# A helical minibinder against a Spo0A homolog

A phenylalanine in a surface loop marked this site, offering a binder both an aromatic ring and a backbone open to hydrogen bonding. It belonged to the stage 0 sporulation protein A homolog from Carboxydothermus, and the sequence used may be just one domain of that protein.

Target sequence: MTKPSILIVDDQPGIIKLLKDALELRGYVVYTAGNTGTAKALVLEKKPLLLILDVNLGGENSFVLARQIKDILPEGKIIFITAYQEEEILRQIRELGGEVLVKPFSLEELYRKVQAVVSSDGRWEILSNCDTRNF

Starting minibinder, 90 residues: SDIEEIVEELIDAFKETLEEFVKKNPSVKEDVEFSIKFVEEQFELGVKIDEEDDEEESEEKERELISDLKQFIILAIELLKERIEALKSQ

Backbone model:
């Protein structure tokens, strides 16, 4: 069984490095993209289980990217990162079936949201059957 | 400007916190150096934004900079704590 893999899309290199380091410390396979072109290439190549996608991509439209990714990888899960919970932003996230992380968030909030999404995937249930916490 | 003062105070407090982590746990020195480099770059960016003529665009960029800086600081400190705890459990 392959480890669940995550693609982080964020144009801020400091943030993206910290998110990658944090999730790798928790045992995830993590890929990163600073722009939409690299993100699409990695989706095609790696087919990640989960995308963590910043709504603010420095002028690029993250919802257009998310729709393109859903066309390529319909079973991929998306967590959107946003500074604000405006109704229009939340509506677009709901239309895509995405989850939300609101800035500023803690590592604990990140881990909980990621684990909840991964736990809902049947492939992860197979790996969890070896986990002693189920006893 | 007021924004430059706010950013500078936040960065200075963060650096002091990081220096304490390195003093007690030298193994995190590289992680701390990365964090210091990043926040120094954000300060330089803040200075450039303050020099722009368009006040409305400058204000938007400043809000984004402060938001990113706060998020970075939270993640950096919490990740350092986790790394230190992981070393203690070896």

All the structures and binding effects described here were computed, and none was measured.

In the starting model, the binder's third helix lay across the site. Its Q71 hydrogen-bonded to the backbone of that phenylalanine, target F105, while binder F72, L75 and L79 surrounded L18 on a neighbouring target helix. Binder D68, E82 and R83 formed salt bridges with target K103, R26 and D21, respectively, and F34 and F38 reached in from the binder's second helix. Each mutant was made from the best design so far, called the working design, and compared with it.

## The target's helix and the loop beside it

The first mutant, F72L/L75K/R83P, ranked far worse than the start. It could not be placed reliably on the target, so the explanation is an inference. Lysine put a charge where leucine had nestled against target L18, L19 and L107. Proline gave up the salt bridge to target D21 and may have distorted the binder's helix, while position 72 lost its ring. Any of these could have contributed.

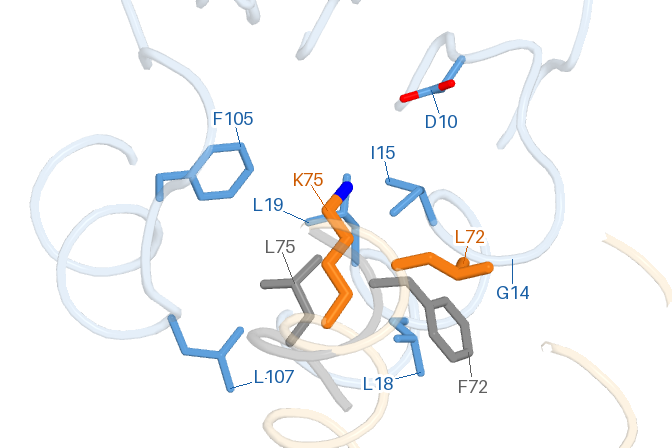
Binder L75K and F72L are laid onto the earlier pose near target I15, L18 and L107, with old side chains in gray, new ones in orange and target residues in blue. In every panel, a dashed line is a polar contact in that particular model; the discussion ignores those that don't recur across predictions.

F38L/Q71F was predicted to destabilize the complex severely. Binder Q71 had rested against target I15, P104 and F105 while bonding to the loop backbone, which a phenylalanine side chain cannot do. Binder F38 had covered target Q12 and G14. No dependable arrangement emerged to show what the replacements did.

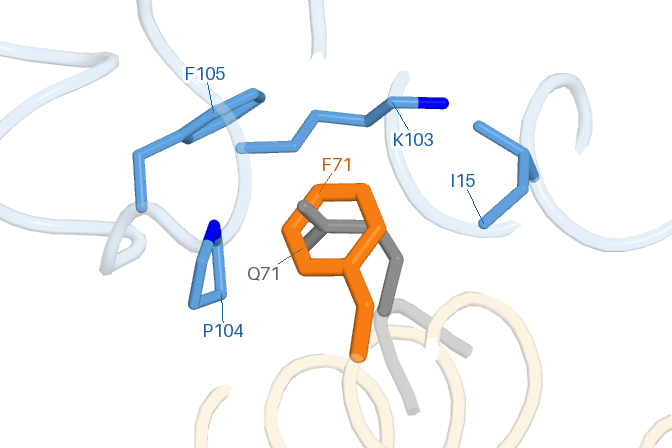
Binder Q71F is shown with target I15, K103, P104 and F105.

The calculation strongly disfavored Q71W/F72Q. Tryptophan kept the old neighbours of position 71, added target K103 and still bonded to the F105 backbone. Glutamine at 72, however, retained only target I15, letting go of G14 and L18. Binder D68 also lost its salt bridge, and binder I74 left target P104. Preserving the loop hydrogen bond was evidently not enough.

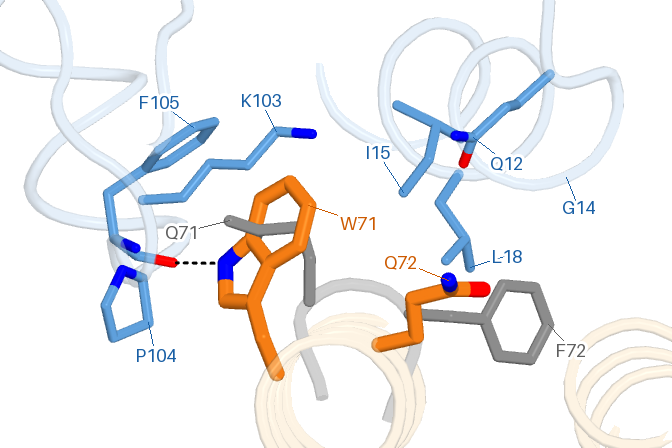
Binder Q71W and F72Q appear with target G14, I15, L18 and F105.

E64Q/L79I was predicted to be harmless, ranking about level with the working design. Glutamine turned a glancing contact with target N56 into a hydrogen bond. Isoleucine kept target L18, A22 and L107 but lost D21, suggesting that a similar hydrophobic side chain could serve at 79. With no clear gain, neither mutation was kept.

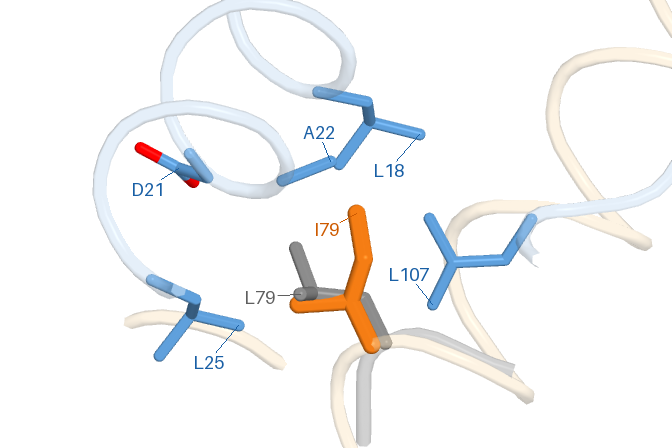
Binder L79I is drawn beside target L18, D21, A22 and L107.

L79Y/E82L was predicted to impair binding. Tyrosine contacted target D21, A22 and L25 but left L18 and L107. Leucine at 82 still touched target Y111, without glutamate's hydrogen bond to it or the salt bridge to target R26. The bridge between binder R83 and target D21 disappeared too, so lost packing and lost polar pairing were both plausible causes.

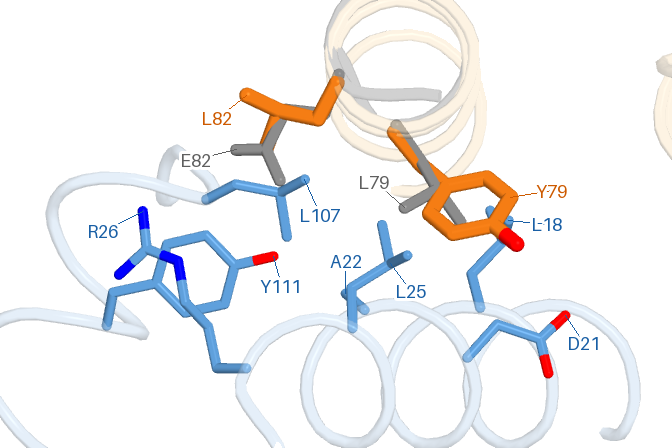
Binder L79Y and E82L are shown with target D21, L25, R26 and Y111.

F34M/Q71V/L79N ranked far worse, and its position on the target was uncertain. Valine had no side-chain group to bond to the target loop, and asparagine placed a polar amide where leucine had met target L18, A22 and L107. Methionine replaced the ring that had leaned on target K17, but its effect could not be separated from the others.

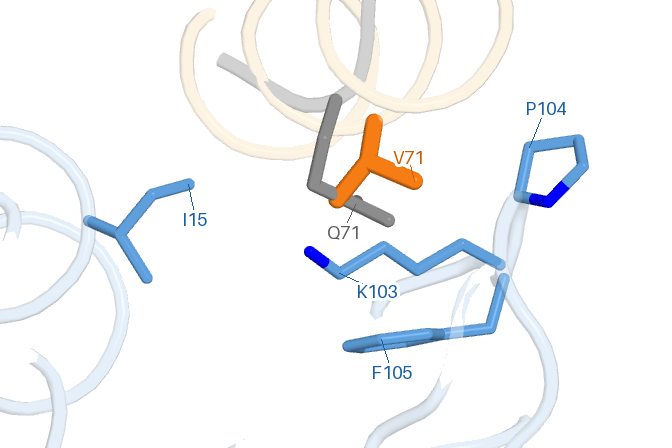
Binder Q71V appears beside target I15, P104 and F105.

For Q71T/F72S/L79K, the prediction was a large loss of stability in the complex. There was no trustworthy model of the new contacts. Threonine was probably too short to reach the target F105 backbone, serine offered little to cover target L18, and lysine brought charge to a largely hydrophobic contact.

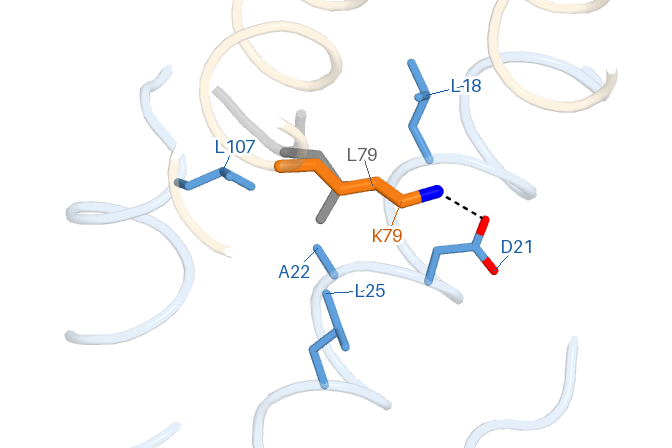
Binder L79K is drawn with target L18, D21, A22 and L107.

Q71W/L75R was predicted to be very harmful. Tryptophan at 71 had earlier allowed a defined complex, though a poorly ranked one, whereas this mutant settled into none. That pointed tentatively to the arginine, whose charge would be costly to bury among target L18, L19 and L107.

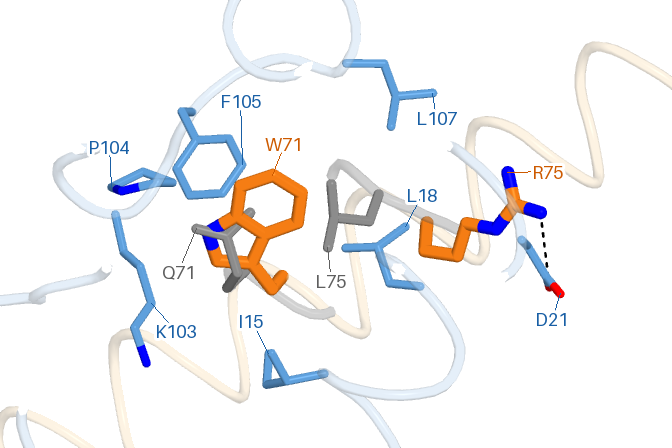
Binder Q71W and L75R are shown near target I15, L18, F105 and L107.

F38M/L75Y was heavily disfavored and gave no credible binding geometry. Tyrosine may have crowded the target leucines around binder position 75 or buried its hydroxyl without a partner. The loss of the ring beside target Q12 and G14 could also have mattered. The starting sequence remained the working design.

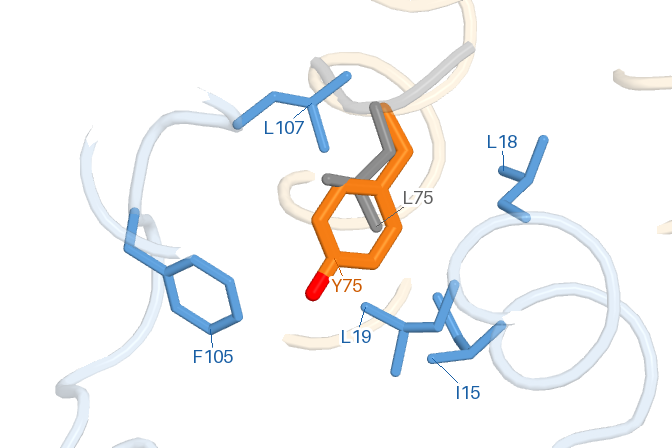
Binder L75Y appears among target L18, L19, F105 and L107.

## The flanks and the leucine patch

F34W/D68N/E78D was predicted to improve binding. Where binder F34 had touched only target K17, the larger tryptophan also spread over G14 and L18. Asparagine at 68 exchanged the salt bridge with target K103 for packing and a hydrogen bond with target Q12. The shorter aspartate at 78 released target S106 but preserved the bond to the L107 backbone.

Nearby, binder L75 gained target F105, while binder F38 and F72 lost target Q12 and I15, respectively. Broader coverage by tryptophan was an attractive explanation, but no mutant tested it alone. All three mutations were carried forward in the new working design.

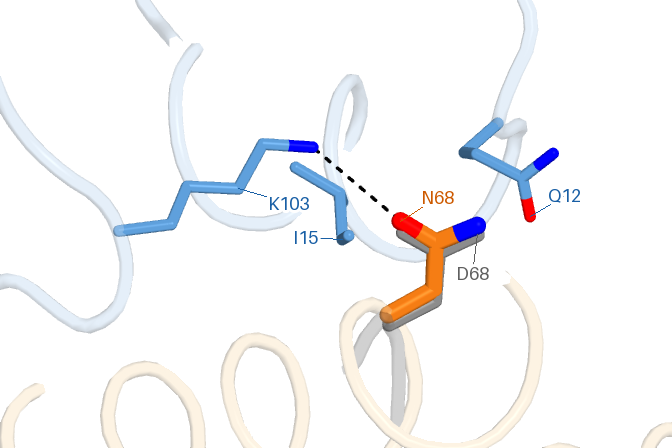
Binder D68N is shown with target Q12, I15 and K103.

Against that design, S67V/Q71D/L75M ranked far worse and could not be positioned with any certainty. Aspartate was shorter than glutamine and lacked its hydrogen-bond donor, which probably suited the target loop poorly. Methionine stayed hydrophobic but changed the shape presented to target L18, L19, F105 and L107. Binder S67 had only grazed target A83 and K103.

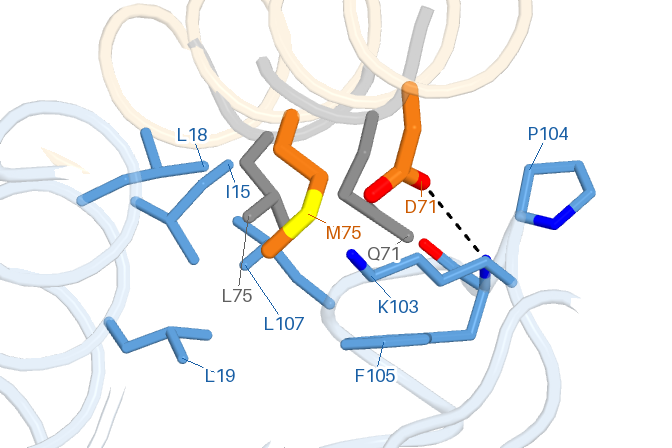
Binder L75M and Q71D are drawn with target I15, L18, P104 and F105.

L75K/D78T was predicted to impair binding greatly, leaving the new contacts unresolved. Lysine again put a charge at the position facing the target's leucine patch. Threonine removed the carboxylate that had bonded to the backbone of target L107, so the penalty may have been shared.

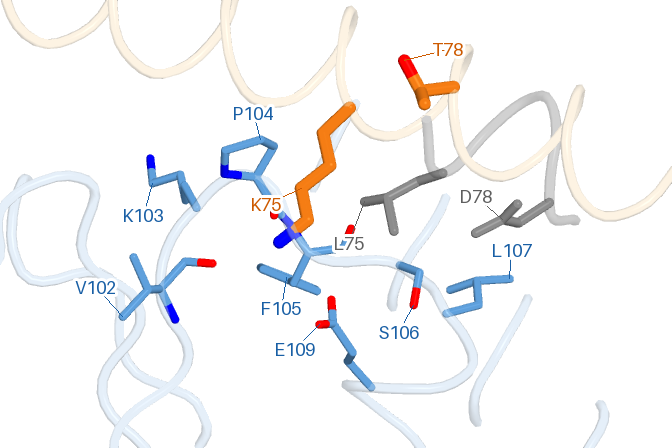
Binder L75K and D78T are overlaid on the earlier pose beside target F105, S106 and L107.

The calculation sharply disfavored E64S/F72Y/L75F. Both new rings kept the old neighbours, with tyrosine adding target I15 and phenylalanine adding target S106. Serine, however, lost the hydrogen bond that binder E64 made to target N56 in the working design and merely brushed target Y84. Binder W34 left target L18, and binder N68 left target Q12. Extra bulk in the centre may have displaced these flanking residues, although the contacts did not fully explain so large a drop.

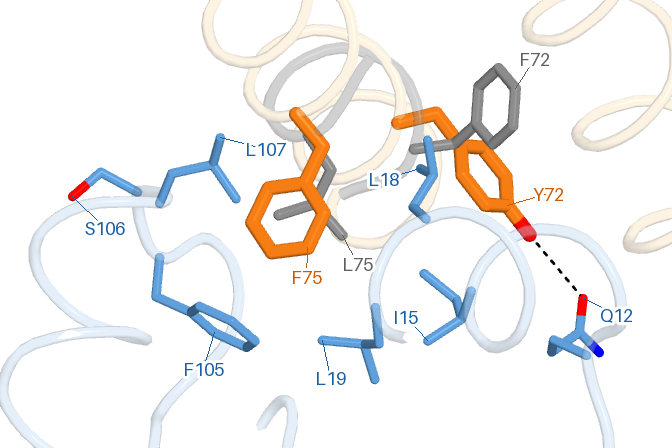
Binder L75F and F72Y appear with target I15, L18, F105 and S106.

Q71K/D78L was predicted to be highly destabilizing to the complex, and no reliable placement was found. The mutations replaced the side chains that had bonded to the backbone of target F105 and L107. Leucine's side chain could make no such bond, and lysine would have brought a positive charge close to target K103.

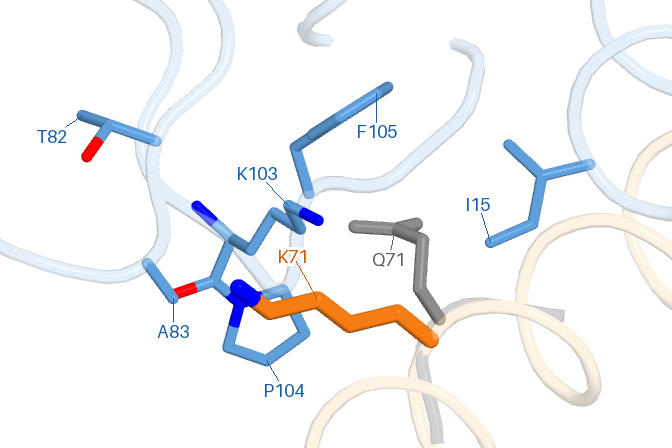
Binder Q71K is laid onto the earlier pose near target I15, K103, P104 and F105.

F72Y/L75A ranked worse than the working design. Alanine still touched target L18 and L107 but fell short of L19 and F105, probably leaving the patch underfilled. Tyrosine again added target I15, while binder Q71 lost target P104. As in the other F72Y mutant, binder W34 left target L18 and binder N68 lost its bond to target Q12, so tyrosine may have carried a cost of its own.

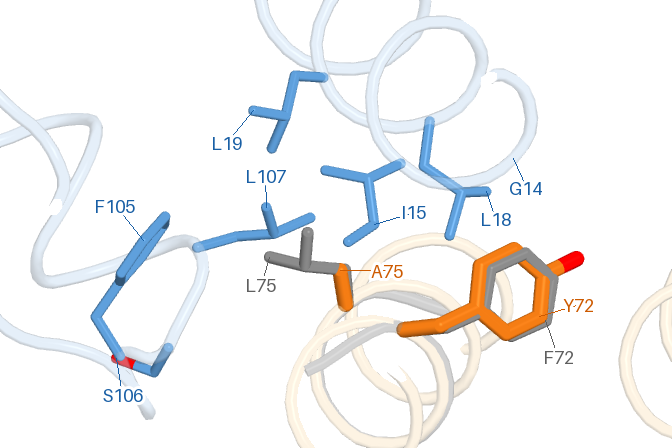
Binder L75A and F72Y are shown with target I15, L18, L19 and F105.

## The edge near target G14 and Y84

F38E/R63E was predicted to stabilize the complex, and both mutations were kept. Glutamate at 38 preserved the contact with target G14 and added a hydrogen bond to its backbone. That glycine lay near the start of a helix, where free backbone NH groups often welcome a carboxylate. Binder R63 had made no lasting contact, and E63 only skimmed target Y84.

Elsewhere, binder F72 regained target I15, binder I74 reached target S106, and binder N68 lost its hydrogen bond to target Q12. The new backbone bond was a plausible source of the gain, but the change in charge at 63 could also have contributed.

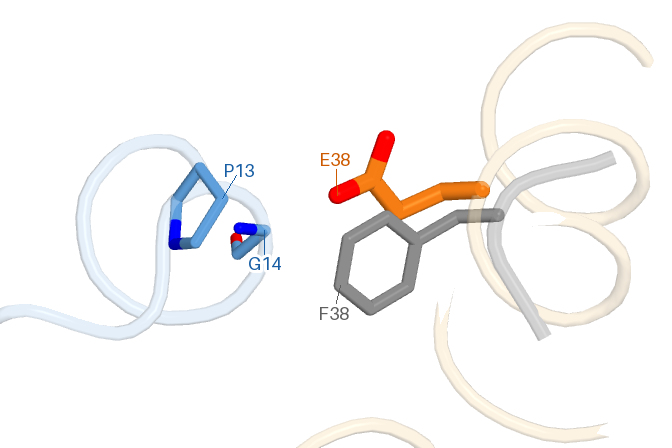
Binder F38E is drawn beside target P13 and G14.

## The interface as a whole

The best design overall carried F34W/F38E/R63E/D68N/E78D. It ranked better than the start, and its interface was predicted with confidence.

Final sequence: SDIEEIVEELIDAFKETLEEFVKKNPSVKEDVEWSIKEVEEQFELGVKIDEEDDEEESEEKEEELISNLKQFIILAIDLLKERIEALKSQ

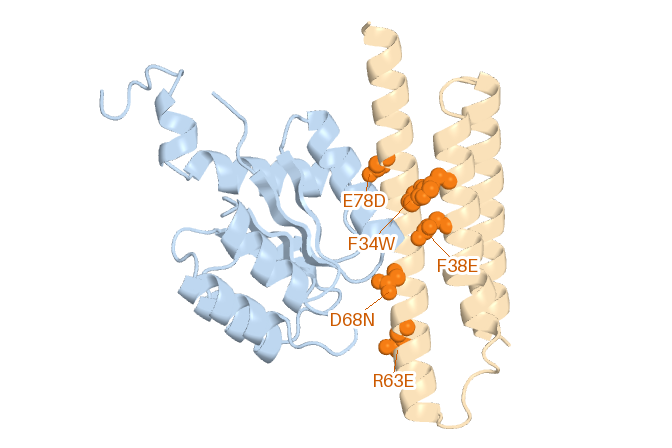
The final complex shows the target in pale blue and the binder in pale orange, with side chains that differ from the start as orange spheres.

The predictions favored a closely fitted hydrophobic centre, with binder F72 over target G14, I15 and L18, binder L75 against target L18, L19, F105 and L107, and leucine or isoleucine at 79. Beside it they favored polar side chains that reached the target's backbone: Q71 for target F105, D78 for target L107 and E38 for target G14.

Around the edge, the preferred design laid W34 across target G14, K17 and L18. Binder E64 and N68 hydrogen-bonded to target N56 and K103, respectively, binder E82 engaged target R26 and Y111, and binder R83 paired with target D21.

Every mutant that altered binder Q71, F72 or L75 ranked lower, although each carried several mutations. Within that limit, the calculations favored keeping those residues, avoiding charge, added bulk or a much smaller side chain at 75, avoiding polar replacements at 72 and 79, and seeking gains along the flanks.